Fitting a nanobody to a winged helix-turn-helix protein

How can one binder cover both a nonpolar patch and a cluster of positive charges? This site, on a winged helix-turn-helix domain-containing protein from the Rhizobium/Agrobacterium group, presents leucines, aromatic rings and exposed glycine backbone alongside lysine and arginines. A binder must shield the first group from water while leaving the charges paired or solvated.

Target sequence: MTTKIERIRQHFLSGRSLTQLEAIGLYGAFRLAARVHELKASGMKIDTKMKEDPNGSPYAEYSLRSARVR

Starting nanobody (VHH): EVQLVESGGGLVQPGGSLRLSCAASGFTISDYVPSWVRQAPGKGLEWIGTIFTDGSTYYNPSLKSLVTISRDNSKNTLYLQMNSLRAEDTATYYCAAFEDSDDDPYSPYRSYWGQGTTVTVSS

Co-folded model of the target and the binder:
């Protein structure tokens, strides 16, 4: 079985974004920000987009950095 | 021996409803954070929803109106109620339970998965 950080790596490599709730529900990753930090340290270019839920509470959505828009 | 066993799958007509069960043995489900996850043929895993240890529930926004997760601690069982089923809801449905711990992301960590129960929505 792969590790949770490797599952998260593959999630990003598939082109999908990821939020903390999704990381918990899919991979049991309760500290997504920590995993993102570790993946960035390994060389992945991950962007953070701050969003609001319907109640106005902020949350982060992570994704691989897009190719530079030209 | 730690085990999660899903049941309740089967063939259902479009527009129908189905309740899936996930019976845990060898551990107490309320001490973990369980989730329902599904996988349609040829697709990746899709998160359905999660119930936290305090009983709060959170759902995939695209499915929120169709599903309800509940937990019966006296039976050590997790449930997924699905309504208004459509052909695109055809999938293998899994329950999983995760420790609320993230201390070692680089080695295999303890997570428990059932073997899945198949739901087919077809007329």
């Amino acid at each position: 079985m792969t590790t949770k950080i490797e599952r998260i790596r593959q999630h990003f490599l598939s082109g999908r974004s990821l939020t903390q709730l999704e990381a918990i529900g899919l991979y049991g990753a309760f500290r997504l920000a920590a995993r993102v930090h570790e993946l960035k340290a390994s060389g992945m270019k991950i962007d953070t987009k701050m969003k609001e839920d319907p109640n106005g509470s902020p949350y982060a959505e992570y994704s691989l950095r897009s190719a530079r828009v030209r | 021996e730690v085990q999660l066993v899903e049941s309740g799958g089967g063939l259902v007509q479009p527009g129908g409803s189905l309740r899936l069960s996930c019976a845990a043995s060898g551990f107490t489900i309320s001490d973990y954070v369980p989730s329902w996850v599904r996988q349609a043929p040829g697709k990746g895993l899709e998160w359905i929803g999660t119930i936290f240890t305090d009983g709060s529930t959170y759902y995939n926004p695209s499915l929120k109106s169709l599903v309800t997760i509940s937990r019966d601690n006296s039976k050590n069982t997790l449930y997924l109620q699905m309504n208004s089923l459509r052909a695109e809801d055809t999938a293998t449905y899994y329950c999983a339970a995760f420790e609320d711990s993230d201390d070692d992301p680089y080695s295999p960590y303890r997570s428990y998965w059932g073997q899945g129960t198949t739901v087919t929505v077809s007329s």

All structures here are computed, so every effect on binding is a prediction rather than a measurement. Numbering runs sequentially along each chain, not by an antibody scheme. Target residues are always introduced by the word "target"; all others belong to the binder.

Initially, framework Trp47 lies against target Leu21, Glu22, Gly25 and Leu26. In CDR3, Phe98 covers target Gly25 through Gly28, and Asp102 forms salt bridges with target Lys4 and Arg35. Each variant is built on and compared with the incumbent, the best design so far.

Is p.Tyr109Arg a favourable change for predicted binding?

Prediction: It is neutral, and the starting design stays. Tyrosine and arginine at this CDR3 position both rest against target Lys4, suggesting that this contact needs no aromatic ring.

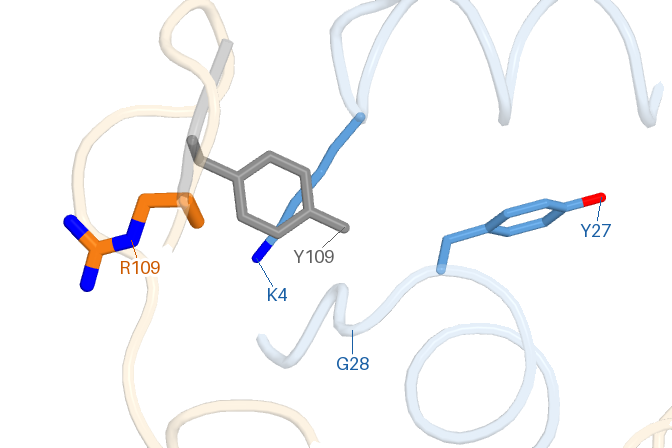
The p.Tyr109Arg substitution, with the old side chain gray, the new one orange, and target Lys4, Tyr27 and Gly28 blue. Dashes in these pictures mark polar contacts in a single prediction; the discussion ignores those that don't recur across predictions.

Suppose p.Arg110Ser were present. Would modelled binding be poorer?

Prediction: No, about as good as before, so the incumbent stands. Neither side chain holds a lasting contact with the target, which may explain why this CDR3 charge is dispensable.

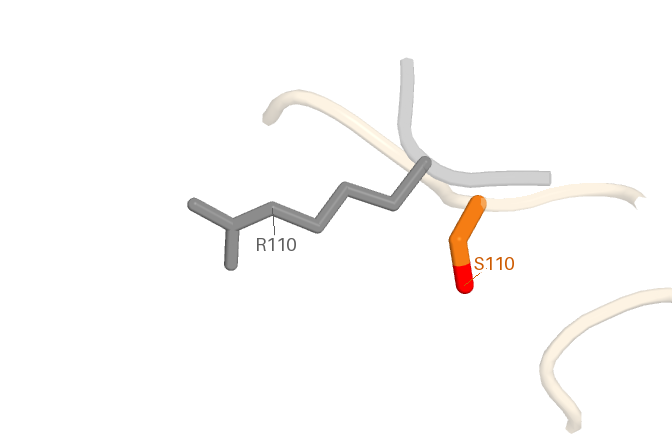
The p.Arg110Ser substitution, with no target residue near enough to draw.

Can p.Tyr58Ser + p.Phe98Trp + p.Pro105Gln be expected to out-bind the incumbent?

Prediction: No, it falls short. In the incumbent, Tyr58 of CDR2 touches target Leu21, Phe98 covers target Gly25 through Gly28, and Pro105 of CDR3 meets target Arg35. The variant cannot be placed reliably, so its contacts are unknown, and no single substitution can be blamed.

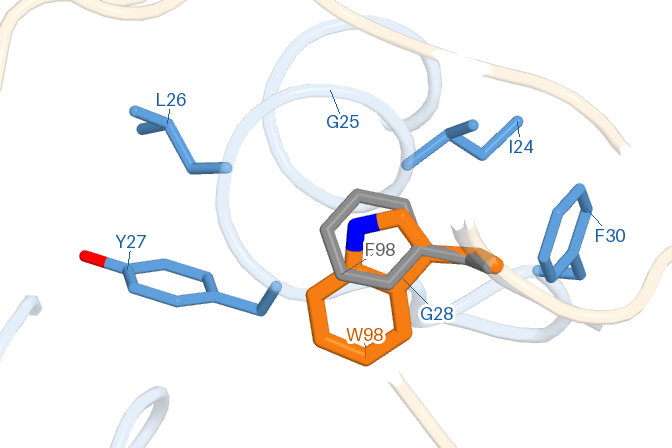
The p.Phe98Trp substitution, overlaid on the earlier pose, beside target Gly25, Tyr27 and Phe30.

Would p.Phe52Trp + p.Phe98Leu + p.Tyr109Ala favour computed binding?

Prediction: No, it is unfavourable. It alters three aromatic contacts: Phe52 of CDR2 with target Leu21 and Ile24, Phe98 around target Tyr27, and Tyr109 with target Lys4. No dependable arrangement emerges to show which matters most.

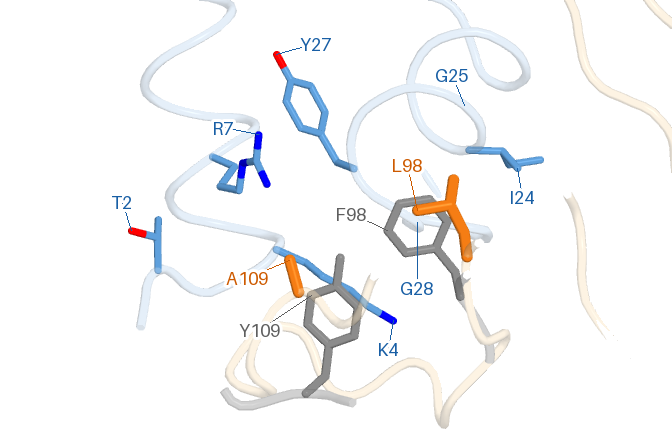
The p.Phe98Leu + p.Tyr109Ala substitutions near target Lys4, Gly25 and Tyr27.

With p.Phe98His alone, would predicted binding be poorer?

Prediction: Yes, poorer. The binder's position becomes uncertain once this phenyl ring no longer covers target Gly25 through Gly28. Histidine is smaller and more polar, so the patch may prefer a nonpolar ring of phenylalanine's size. The tryptophan and leucine variants fit that reading, though they carry other substitutions.

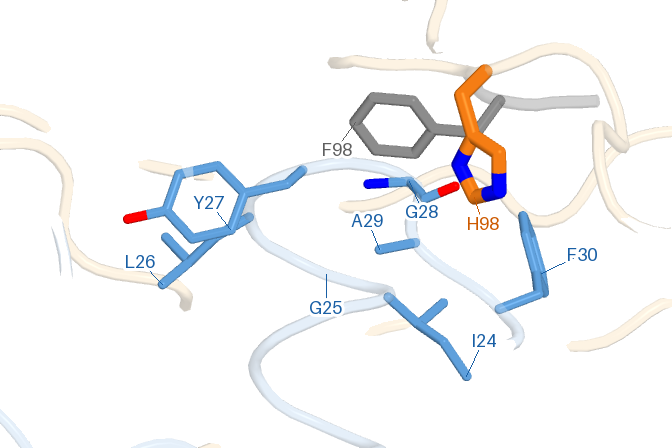
The p.Phe98His substitution, overlaid on the earlier pose, beside target Ile24 through Phe30.

Can p.Glu99Asp + p.Arg110Ser out-bind the incumbent in the model?

Prediction: No, it ties and is not kept. Either acid at CDR3 position 99 only grazes target Phe30, and position 110 still lacks a stable partner. Pro105 gains a backbone hydrogen bond with target Ile5, without evident net benefit.

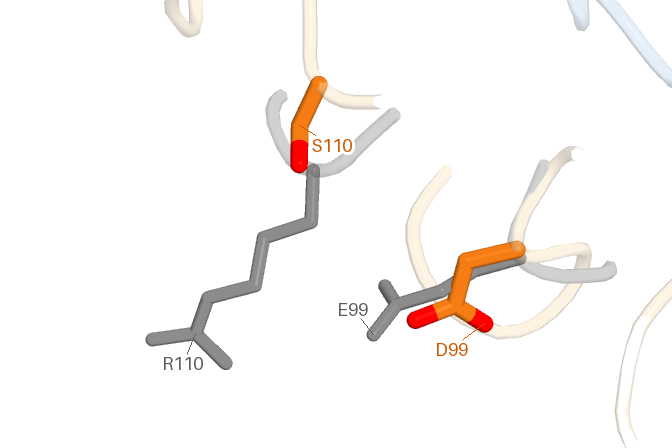
The p.Glu99Asp + p.Arg110Ser substitutions, with no target residue within drawing range.

Is p.Pro34Leu + p.Asp100Gln + p.Ser107Asp favourable for modelled binding?

Prediction: Yes, favourable, and it becomes the incumbent. Position 34 in CDR1 makes no persistent contact either way, and Gln100 in CDR3 lies against target Phe30 as aspartate did. Asp107 brushes target Thr2, Thr3 and Lys4, where serine brushed only target Thr3.

Nearby, Asp103 takes over the salt bridge to target Lys4 from Asp102 and gains hydrogen bonds to the backbone of target Phe30 and Arg31. The loop may be settling differently, but the three substitutions cannot be credited separately.

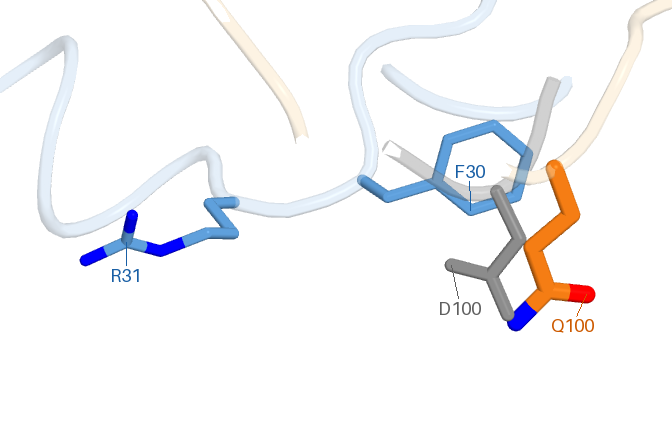
The p.Asp100Gln substitution beside target Phe30 and Arg31.

Suppose p.Glu99Asp + p.Tyr109Arg were added. Would computed binding suffer?

Prediction: No, it improves, and both are carried forward. Position 99 still skims target Phe30. Tyr109 had been touching target Thr3, Arg7 and Tyr27 and hydrogen bonding to the backbone of target Thr2 and Leu26, whereas Arg109 merely grazes target Met1.

Meanwhile, Phe98 reaches target Phe30 and Pro105 gains a backbone hydrogen bond with target Lys4. Asp102 recovers its salt bridge to that lysine as Asp103 loses its recent gains. Both substitutions appeared earlier in neutral variants, so their value seems to depend on context.

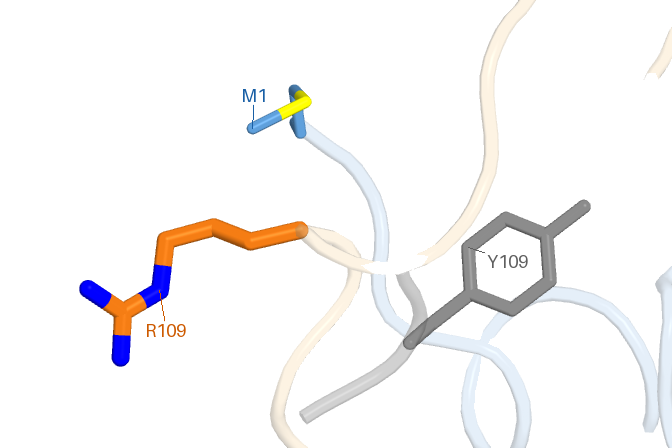
The p.Tyr109Arg substitution near target Met1, with the old binder overlaid on the new pose.

Can p.Ser101Tyr be expected to out-bind the incumbent?

Prediction: Yes, it can, and it takes over. Neither residue at this CDR3 position consistently touches the target, so the contacts do not explain the gain.

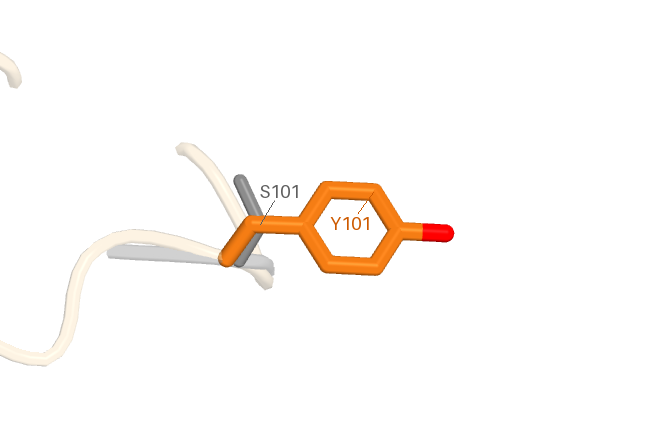
The p.Ser101Tyr substitution, with no target residue close enough to show.

Does p.Val33Leu + p.Pro105Phe favour predicted binding?

Prediction: No, it is strongly unfavourable. Leu33 in CDR1 keeps valine's contact with target Phe30, but Phe98 loses its own. Pro105 had backbone hydrogen bonds with target Lys4 and Ile5 and rested on target Arg35, while Phe105 just brushes target Thr3. Proline's rigid ring may hold the backbone ready for pairing, although Leu33 could also contribute to the loss.

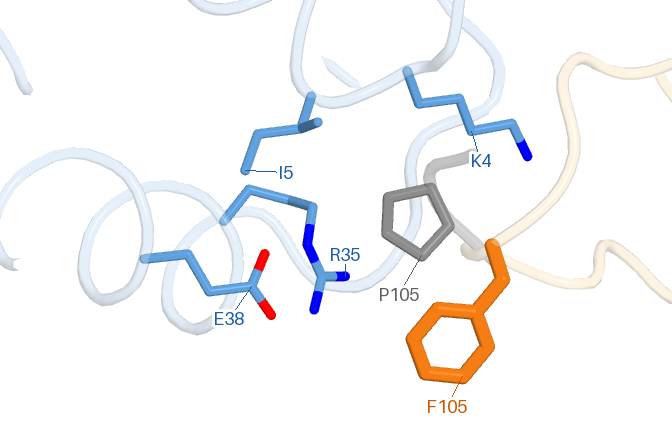
The p.Pro105Phe substitution among target Lys4, Ile5, Arg35 and Glu38.

If p.Gln100Pro were present, would modelled binding be poorer?

Prediction: Yes, poorer. Both residues contact target Phe30. Proline restricts the backbone and removes the side-chain amide, and either effect might be costly.

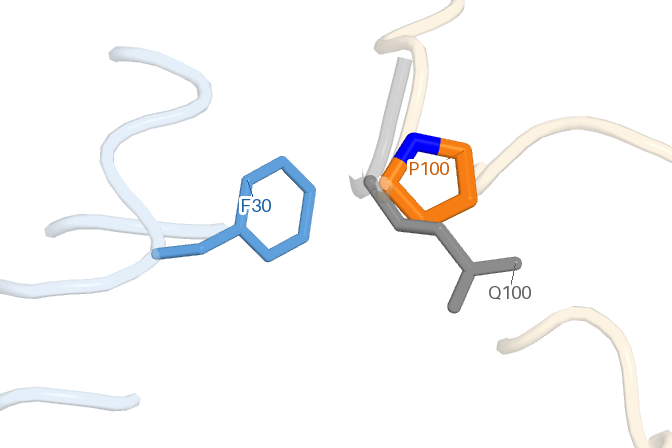
The p.Gln100Pro substitution beside target Phe30.

Can p.Val33Thr + p.Gln100Asp + p.Pro108Gly beat the incumbent's computed binding?

Prediction: No, it falls far short. Positions 33 and 100 still meet target Phe30, while Gly108 in CDR3 loses proline's contact with target Met1. A hydroxyl and a charge beside the phenyl ring, or a looser loop, are possible causes that this variant cannot separate.

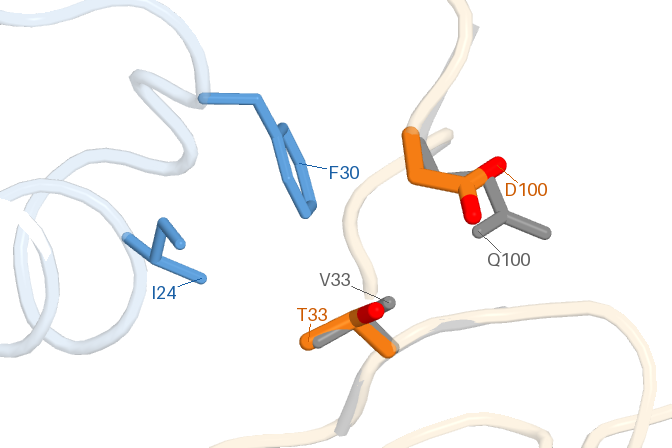
The p.Val33Thr + p.Gln100Asp substitutions near target Ile24 and Phe30.

Is p.Gln100Ile a favourable change for expected binding?

Prediction: No, unfavourable. Isoleucine preserves the contact with target Phe30, so a hydrophobic side chain against that ring is apparently not enough to replace glutamine.

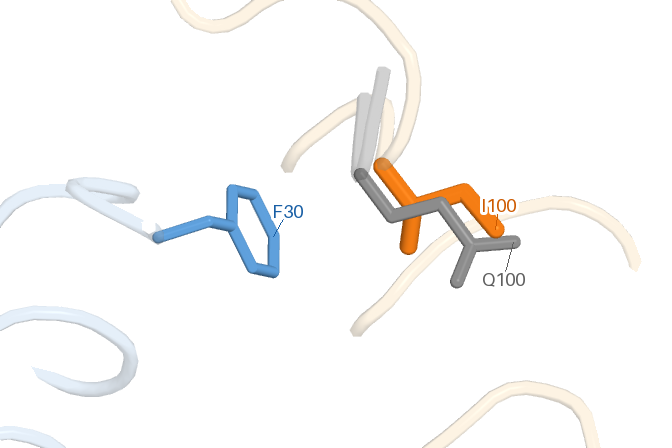
The p.Gln100Ile substitution beside target Phe30.

Suppose the binder carried p.Ser35His. Would predicted binding weaken?

Prediction: Yes, greatly. Ser35 in CDR1 sits against target Gly25 and hydrogen bonds to its backbone, and the histidine variant finds no reliable placement. Glycine allows a very close approach, which probably leaves room for a hydroxyl but not a ring.

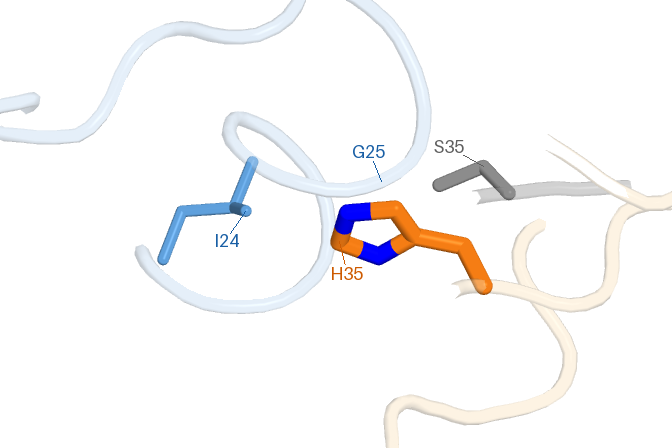
The p.Ser35His substitution beside target Ile24 and Gly25.

Can p.Gln100Leu out-bind the incumbent in the model?

Prediction: No, it falls short. Leucine also touches target Phe30, so the contacts offer no explanation. Proline, isoleucine and leucine all lack glutamine's neutral, polar amide, which may suit this position.

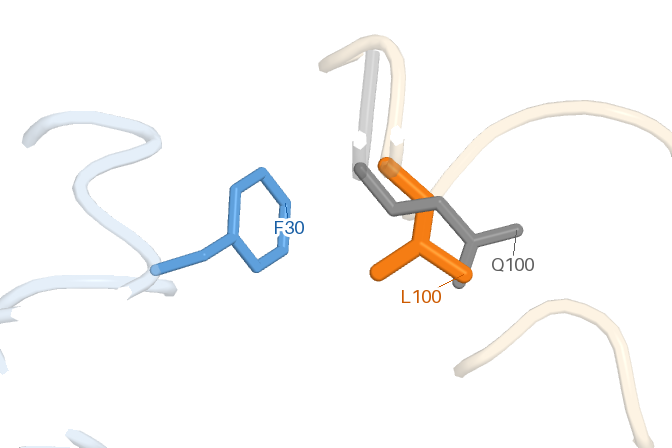
The p.Gln100Leu substitution beside target Phe30.

Would p.Thr50Tyr + p.Pro105Trp favour computed binding?

Prediction: No, it is highly unfavourable. Thr50 in CDR2 only skims target Gly25. Tyrosine spreads over target Leu21, Ile24 and Gly25, but Phe52 and Tyr58 lose their contacts there, perhaps through crowding. Trp105 meets target Glu38, giving up proline's backbone hydrogen bonds and its contact with target Arg35. Either substitution could be responsible.

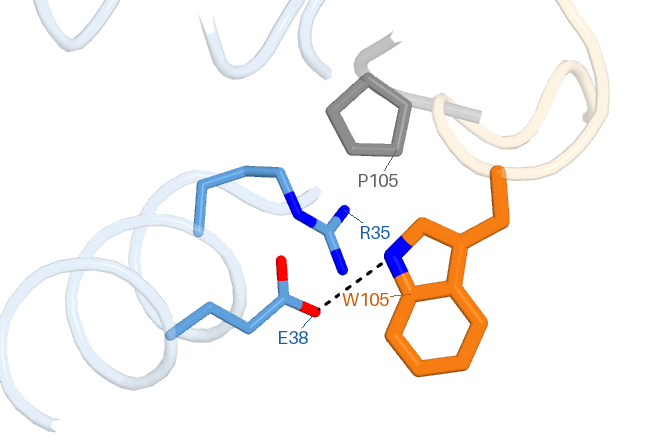
The p.Pro105Trp substitution near target Arg35 and Glu38, with the old binder overlaid on the new pose.

With p.Ser35Ile + p.Asp104Gln + p.Tyr106Ile, would modelled binding be poorer?

Prediction: Yes, far poorer, and no trustworthy complex emerges. Isoleucine lacks the hydroxyl that Ser35 offers target Gly25. In the incumbent's CDR3, Asp104 grazes target Lys4 and Tyr106 rests on target Ile5. The histidine result makes position 35 a suspect, but does not clear the others.

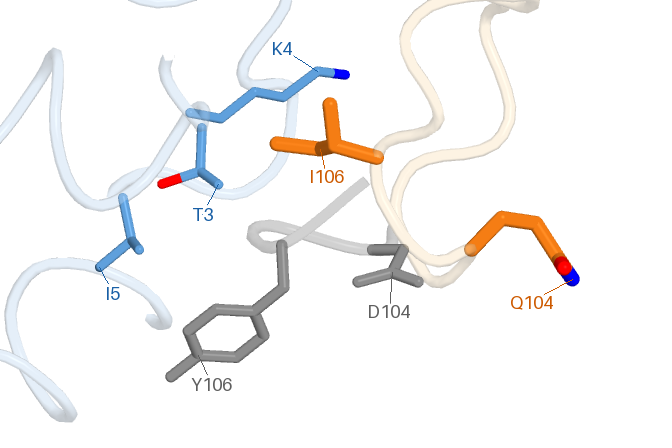
The p.Asp104Gln + p.Tyr106Ile substitutions, overlaid on the earlier pose, near target Thr3, Lys4 and Ile5.

Can p.Tyr58Ile be expected to out-bind the incumbent?

Prediction: No, it falls short. Isoleucine retains tyrosine's contact with target Leu21, but Phe52 loses its hold on that leucine. The tyrosine ring may help organise the CDR2 surface.

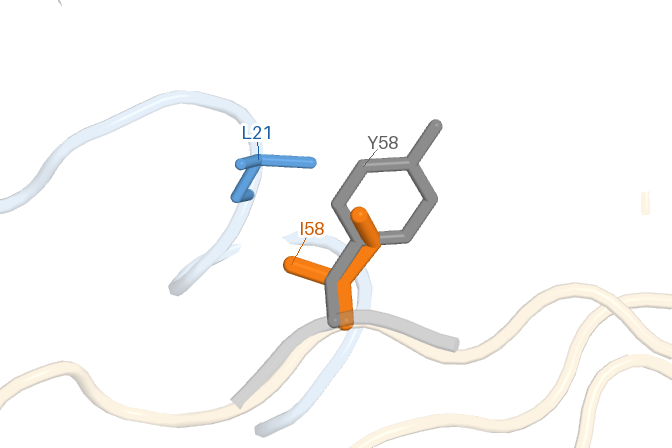
The p.Tyr58Ile substitution beside target Leu21.

The best design overall carries p.Pro34Leu + p.Glu99Asp + p.Asp100Gln + p.Ser101Tyr + p.Ser107Asp + p.Tyr109Arg. It is predicted to bind far better than the start, with moderate confidence in its modelled interface.

Final sequence: EVQLVESGGGLVQPGGSLRLSCAASGFTISDYVLSWVRQAPGKGLEWIGTIFTDGSTYYNPSLKSLVTISRDNSKNTLYLQMNSLRAEDTATYYCAAFDQYDDDPYDPRRSYWGQGTTVTVSS

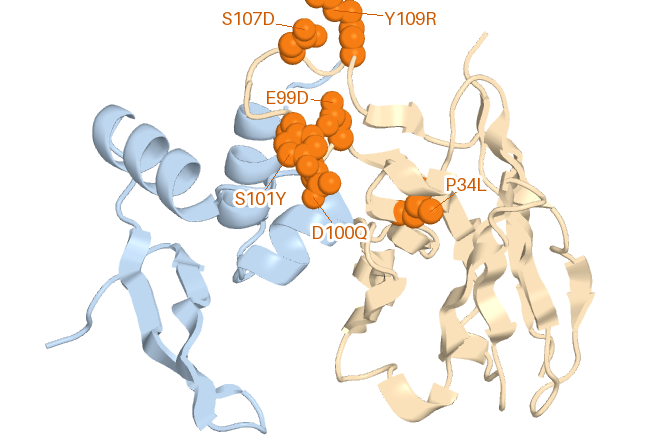
The final complex, with the target pale blue, the binder pale orange, and side chains that differ from the start as orange spheres.

On the nonpolar patch, the predictions favour aromatic cover: Trp47, Phe52 and Tyr58 around target Leu21, and Phe98 against target Tyr27, Gly28 and Phe30. They favour a small hydrogen bond donor, Ser35, at target Gly25, with Val33 and the neutral, polar Gln100 beside target Phe30.

On the charged side, the favoured design pairs Asp102 with target Lys4 and Asp103 with target Arg31 and Arg35, while Pro105 hydrogen bonds backbone to backbone with target Lys4 and Ile5. The predicted gains come from variants that keep these anchors and mostly alter the surrounding CDR3. Single substitutions argue against histidine at 35 or 98, isoleucine at 58, and proline or branched hydrophobic residues at 100. Combined substitutions also caution, less directly, against bulky rings at 50 and 105.